Side-chain replacements in a minibinder against a bacterial pilin assembly protein

Target, a bacterial pilin assembly protein: MNAKQFVENWVKLRSELLLSFMNAHEESEVAARIAALELTPKQHEQLRAILDSVLRDTMYTLLLGLDGAASIGGEQQTYTLHDESGNLISDCGELEAAAWEAFHGQDQAPEGD

Starting minibinder: GREEKLELIEAARELAEELREAFREVVRGEAAERVDKAFDAFLKLLKAMEKALREGRGELREMSPEEVAAMLAAYFKFFAGRIKRILEQQ

Computed backbone of the complex, before any changes:
């Protein structure tokens, strides 16, 4: 697995988590708390957009932190990432540009159409 | 507008290139490779931002020039921290 494939998996995870949070039939605590708010359809879509932005910004910041391009918890380090077969995913700088492209370099929302 | 944002990003890229050349002249040994690799990564990021804005896509379109300048300053701050850490590990 290379850095681009790794980032693409984080993009997939962003979508999966968002769907999970917004689905009232999920048994997760987040889904249950959102359902309890009894939001109008407009408010529900506004919350979806907010949570999507939270996921995007959090995941992007974490990927930069893993690449040594940002701090995590006030500490900035260089990490090395390997897959289970020992292939290098990132050693320094492979994630930053790929993460920016995936999370900030594309149009973000369906309404952006 | 868009052209002003492009000028900011281009100026940042040119500054990073000048700094890269300066560091290549003074940093020696294993740290030199790590420093140069960090510059390559940072330049790749700035080039991705330029390309996206020129292609009319991505979030930079919705930012003001002032917001782009603040963003670039923040990226330079973290980049400077990365260089400092590499040099401290010699």
């Amino acid at each position: 697995m290379n850095a681009k494939q790794f980032v693409e998996n984080w993009v997939k995870l962003r979508s999966e988590l968002l769907l999970s949070f917004m689905n009232a039939h999920e048994e997760s605590e987040v889904a249950a708390r959102i359902a309890a708010l009894e939001l109008t359809p407009k408010q529900h879509e506004q919350l979806r957009a907010i949570l999507d932005s939270v996921l995007r910004d959090t995941m992007y910041t974490l990927l930069l932190g893993l690449d040594g391009a940002a701090s995590i918890g006030g500490e900035q380090q260089t990490y090395t990432l390997h897959d289970e077969s020992g292939n290098l995913i990132s050693d320094c700088g492979e994630l930053e540009a790929a993460a920016w492209e995936a999370f900030h370099g594309q149009d973000q929302a369906p309404e952006g159409d | 507008g868009r052209e002003e944002k492009l000028e900011l990003i281009e100026a940042a890229r040119e500054l990073a290139e000048e700094l890269r050349e300066a560091f290549r002249e003074v940093v020696r040994g294993e740290a030199a490779e790590r420093v140069d690799k960090a510059f390559d990564a940072f330049l790749k990021l700035l080039k991705a931002m330029e390309k996206a804005l020129r292609e009319g896509r991505g979030e930079l379109r919705e930012m003001s020039p002032e917001e782009v300048a603040a963003m670039l300053a923040a990226y330079f701050k973290f980049f400077a921290g990365r260089i400092k850490r590499i040099l401290e590990q010699q």

All the structures and binding effects described here were predicted by computation, and none was measured.

The first step, R82->V in the binder's third helix, was predicted to be neutral. The arginine had donated a hydrogen bond to the backbone of target D67, whereas valine only grazed target G68, A69, Q76 and T78. That bond seemed dispensable in this setting, and the starting sequence remained the working design.

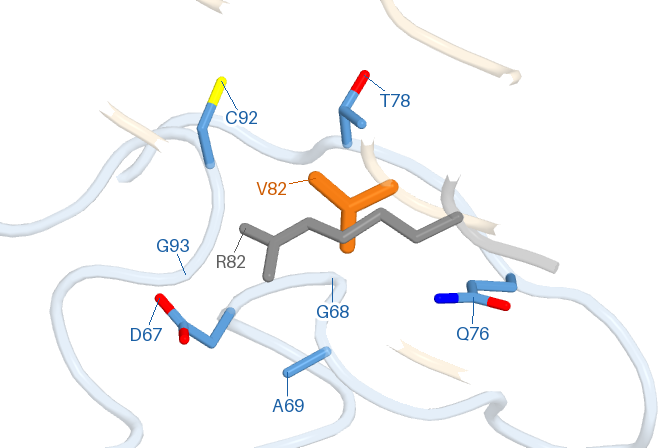
R82->V near target D67, G68, A69, Q76 and T78, with the old side chain gray, the new one orange and target residues blue. Only one of the repeated predictions is pictured each time, with dashes for its possible hydrogen bonds; some don't hold up in repeat predictions, and the text doesn't count them.

K37->R, in the second helix, was predicted to boost binding. Like the lysine, arginine formed salt bridges with target D91 and E94 and lay against C92, but its broad guanidinium group may have suited this acidic loop better. Binder R34 also gained a salt bridge to D91, and binder R85 traded its hydrogen bond with the target's Q76 backbone for one with T78. R37 entered the working design.

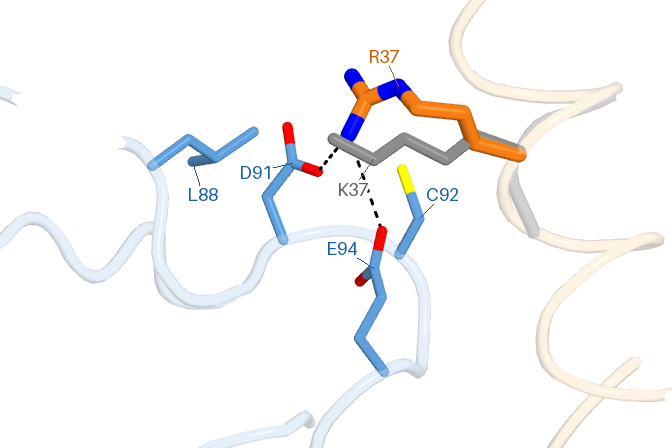
K37->R beside target D91, C92 and E94, with the old binder laid onto the new pose.

R57->Y, in the loop after the second helix, was expected to hurt. Tyrosine rested against target G105 without reproducing the arginine's hydrogen bond to that residue's backbone, and binder G58 lost its backbone bond to target D107. A flexible, positive side chain probably suited this acidic stretch better than a ring, and R57 stayed.

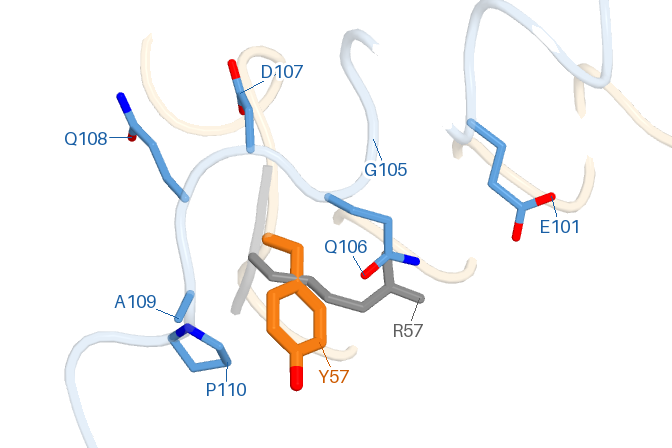
R57->Y with target E101 and the stretch from G105 to P110.

A41->R brought a large predicted loss and was discarded. The alanine, on the second helix, had sat against target G93 and E94, and with arginine the complex could not be placed with confidence. Nearby acids might seem to invite a positive charge, but such a close approach probably left room for little more than a methyl group.

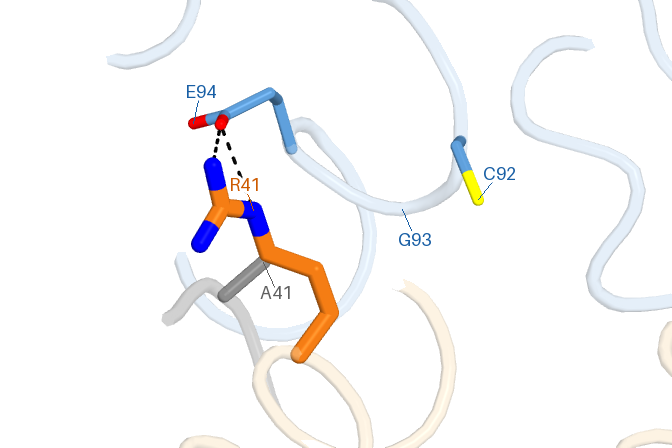
A41->R facing target C92, G93 and E94.

With A52->L, farther along that helix, the modelled interaction got much weaker. Leucine kept the alanine's contact with target W100 and also reached G105, while the hydrogen bond from binder R57 to the G105 backbone disappeared. The extra bulk may have disturbed the way the neighboring loops met, so alanine was retained.

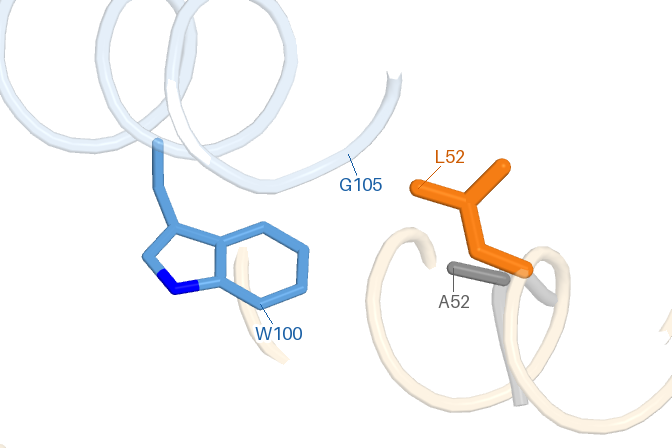
A52->L next to target W100 and G105.

L45->K was predicted to be strongly deleterious. Leucine had reached from the second helix to E96, A97 and W100 on a target helix, and the lysine variant yielded no reliable binding arrangement. Burying a charge there probably cost more than any attraction to E96 could repay. The working design kept its leucine.

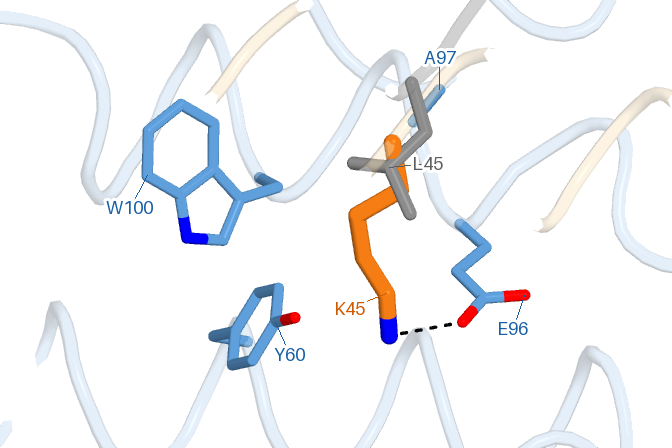
L45->K among target Y60, E96, A97 and W100.

E17->R, in the first helix, made essentially no difference to predicted binding and was not adopted. Neither side chain had a lasting contact with the target. Elsewhere, binder R34 lost its salt bridge to target D91 and binder F78 its contact with target A69, apparently at little cost.

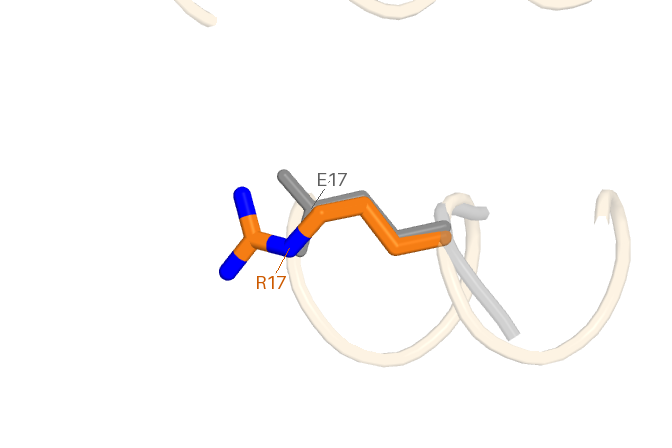
E17->R, with no target residue near enough to be drawn.

G58->L was predicted to diminish binding. The backbone hydrogen bond at this loop position shifted from target D107 to Q108. Binder E59 also lost its backbone pairing with target H104, and binder R61 its salt bridge to D107. Glycine can take backbone angles that leucine resists, which may have let the loop line up with the target, and it was left in place.

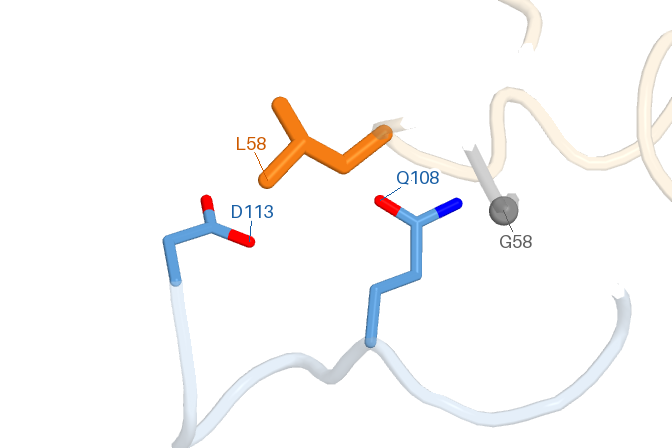
G58->L near target Q108 and D113, with the old binder laid onto the new pose.

A48->V, in the second helix, gave a predicted gain. In the working design alanine had touched only target W100, while valine touched E101 as well, suggesting that it filled spare room. Binder K44 now met target A97, and binder F78 gained contact with target A70 and a backbone hydrogen bond to Q76, although the bond from binder R85 to target T78 was lost. V48 was carried forward alongside R37.

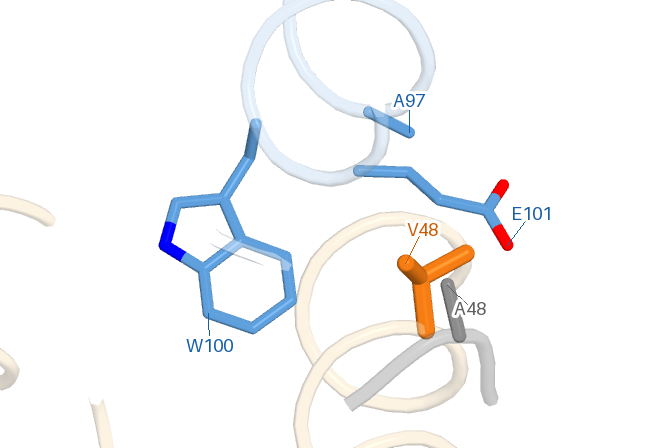
A48->V against target A97, W100 and E101.

The reversal R37->K was expected to hurt. Lysine held the salt bridge to target E94 but gave up the arginine's contacts with D91 and C92, and binder R34 also came away from C92. Arginine had now been preferred with either alanine or valine at binder position 48, plausibly because it spanned the two acids more readily, and it stayed.

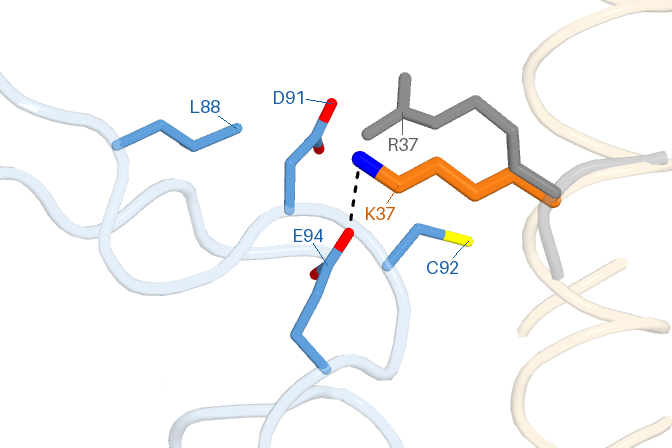
R37->K beside target L88, D91, C92 and E94.

Next door, A38->Q was predicted to be deleterious and was set aside. Both residues merely brushed target C92, but binder R34 and R37 lost their packing against that cysteine, and R37 lost its salt bridge to target E94. A new salt bridge between binder R82 and target E96 did not compensate. The longer side chain may have unsettled its neighbors without finding a partner of its own.

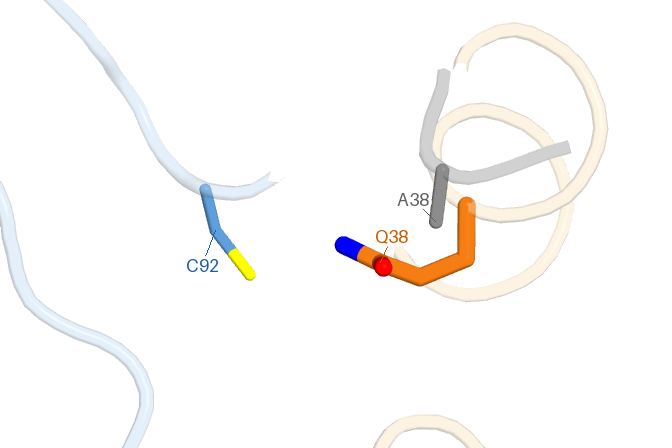
A38->Q close to target C92.

V48->Q was predicted to diminish binding sharply. Glutamine still met target W100 but no longer E101. Hydrogen bonds were reshuffled at a distance: binder G58, R61 and R85 gained bonds to target D107, Q108 and T78, respectively, while binder F78 and R85 lost theirs to Q76, and binder Q89 its bond to T78. A long polar side chain was probably a poor match for this snug spot beside the tryptophan, and valine remained.

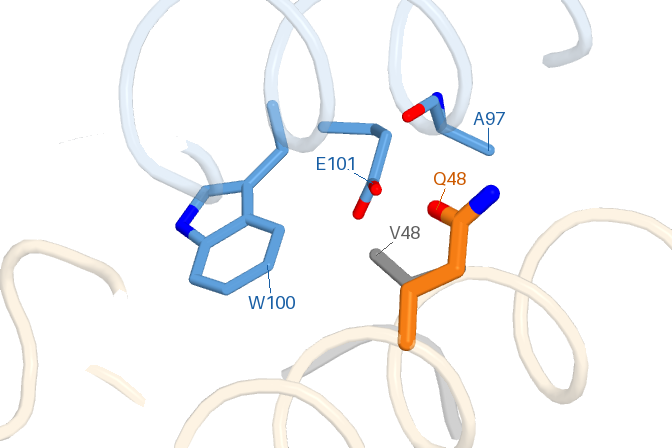
V48->Q against target A97, W100 and E101.

For R82->E, the modelled interaction got weaker, and the replacement was dropped. By this stage the arginine made a salt bridge with target D67 as well as the backbone hydrogen bond, and lay against A69 and C92. Glutamate touched only G68, and its negative charge was probably unwelcome near D67.

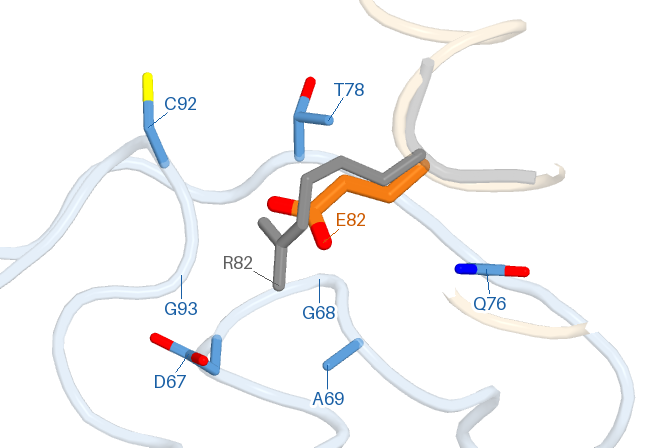
R82->E with target D67, G68, A69 and C92 among the surrounding residues.

R82->H also led to a predicted loss, so R82 was kept. Histidine preserved contact with target C92 but not with D67 or A69, so avoiding a negative charge was not enough. The earlier tolerance of valine came in a design where R82 had shown only the backbone bond, which suggests that the arginine had since become more valuable. Valine was not retested.

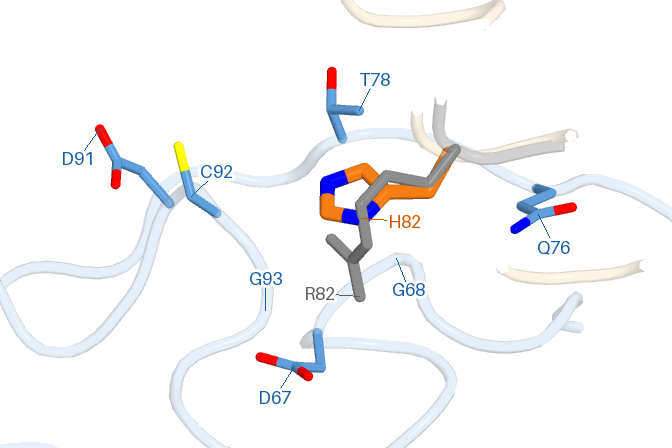
R82->H with target D67, G68, D91 and C92 among the surrounding residues.

S64->T, in the binder's loop, was predicted to be neutral. Neither serine nor threonine engaged the target consistently, so the added methyl group had no evident role at the interface. The working design was unchanged.

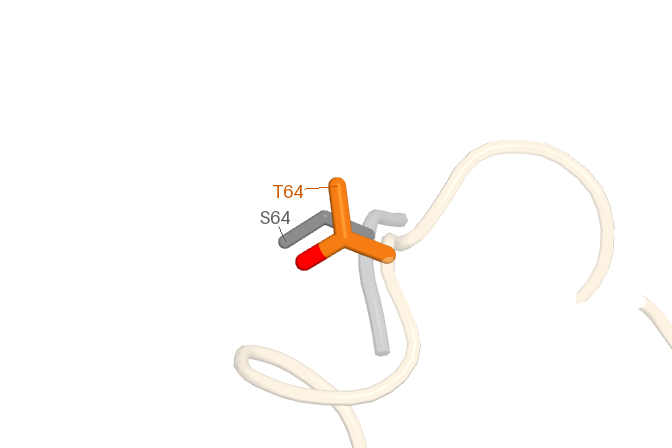
S64->T, with no target residue within drawing range.

R85->Q, late in the third helix, was expected to hurt. Arginine had hydrogen-bonded to the backbone of target Q76. Glutamine instead leaned on Q76 and bonded to T78, while binder Q89 lost its own bond to T78. The replacement thus seemed to take over a neighbor's partner while surrendering the backbone bond, and it was not kept.

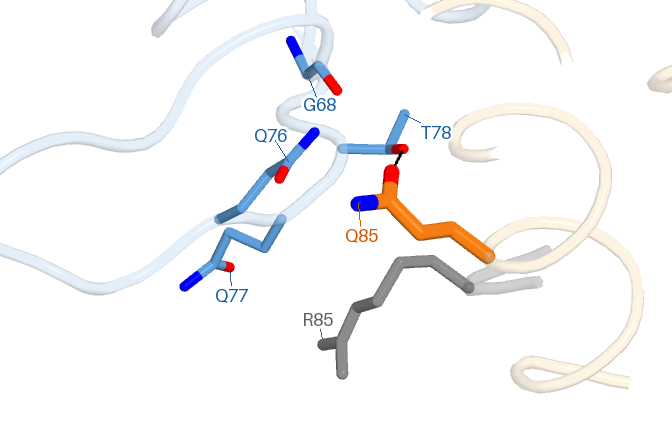
R85->Q alongside target G68, Q76, Q77 and T78.

V48->I produced a large predicted loss. Isoleucine retained contact with target W100 and E101 and added A97, while binder F78 and R82 gained packing against target Q76 and D67, respectively. However, binder R57 lost its salt bridge to E101. The contacts hardly explain so large an effect, although the glutamine result also fitted a space that took valine but nothing longer. V48 stayed.

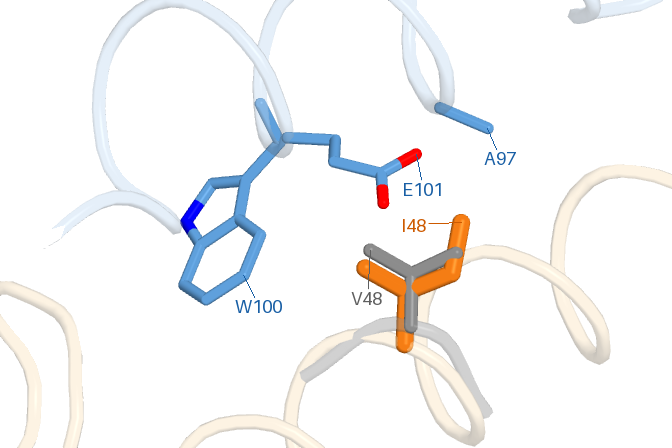
V48->I against target A97, W100 and E101.

L45->F was predicted to be beneficial. Phenylalanine met the same target residues as leucine, E96, A97 and W100, and binder K44 lost its contact with A97. With no new partner to account for the gain, a likely explanation is that the flat ring covered this surface more fully. A need for nonpolar packing would also fit the earlier result with lysine. F45 joined the working design.

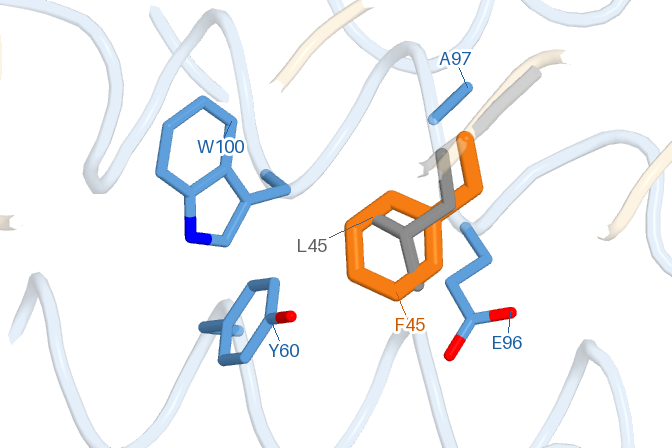
L45->F among target Y60, E96, A97 and W100.

G81->N, in the third helix, left predicted binding about the same. Glycine had scarcely reached target Q76, whereas asparagine lay against it and formed a hydrogen bond. The bond may only have repaid the cost of ordering polar side chains and stripping away their water, and the replacement was not taken up.

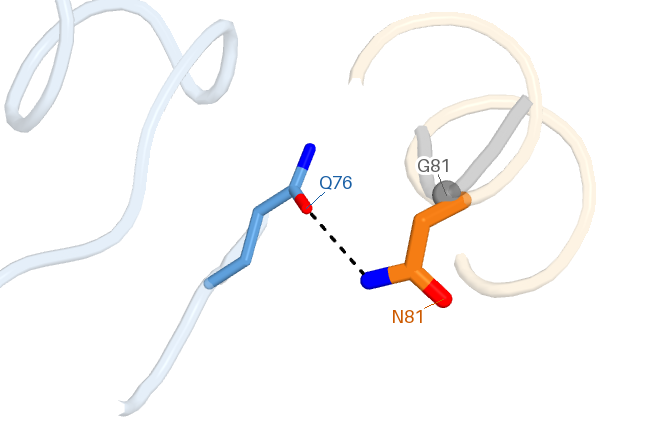
G81->N next to target Q76.

The best design overall combined K37->R, A48->V and L45->F. It was predicted to bind far better than the starting minibinder, and its interface was modelled with confidence.

Final minibinder: GREEKLELIEAARELAEELREAFREVVRGEAAERVDRAFDAFLKFLKVMEKALREGRGELREMSPEEVAAMLAAYFKFFAGRIKRILEQQ

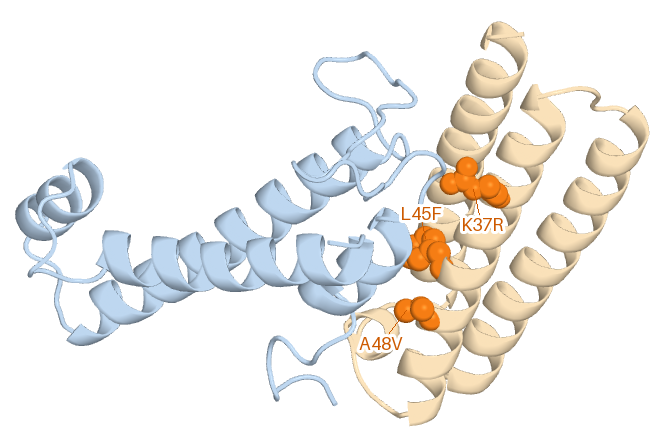
The whole final complex, with the target pale blue, the binder pale orange and the side chains that differ from the start as orange spheres.

The predictions favored a closely fitted nonpolar face against the target helix bearing E96, A97, W100 and E101. On the binder, that meant phenylalanine at 45, valine at 48 and alanine at 52, with the untested M49 and L60 also surrounding W100. Alanine was likewise preferred at 41, opposite target G93, and at 38, near C92. The largest predicted losses all came from this helical face, through added bulk at 41 and 52, a charge at 45, or side chains longer than valine at 48.

Around that core, the predictions favored arginines reaching the target's acids and exposed backbone: binder R37 to D91 and E94, R57 to E101 and G105, R85 to Q76 and, in the later designs, R82 to D67. They also favored glycine at 58, in a loop where binder E59 held target R56 and H104 and binder R61 paired with D107. Binder Y75, F78 and Q89 contacted target Y60, the A69 and A70 loop, and T78, respectively, but were never varied. Replacements away from the interface offered no predicted benefit, and new contacts were generally not worth having when they displaced established salt bridges or backbone hydrogen bonds.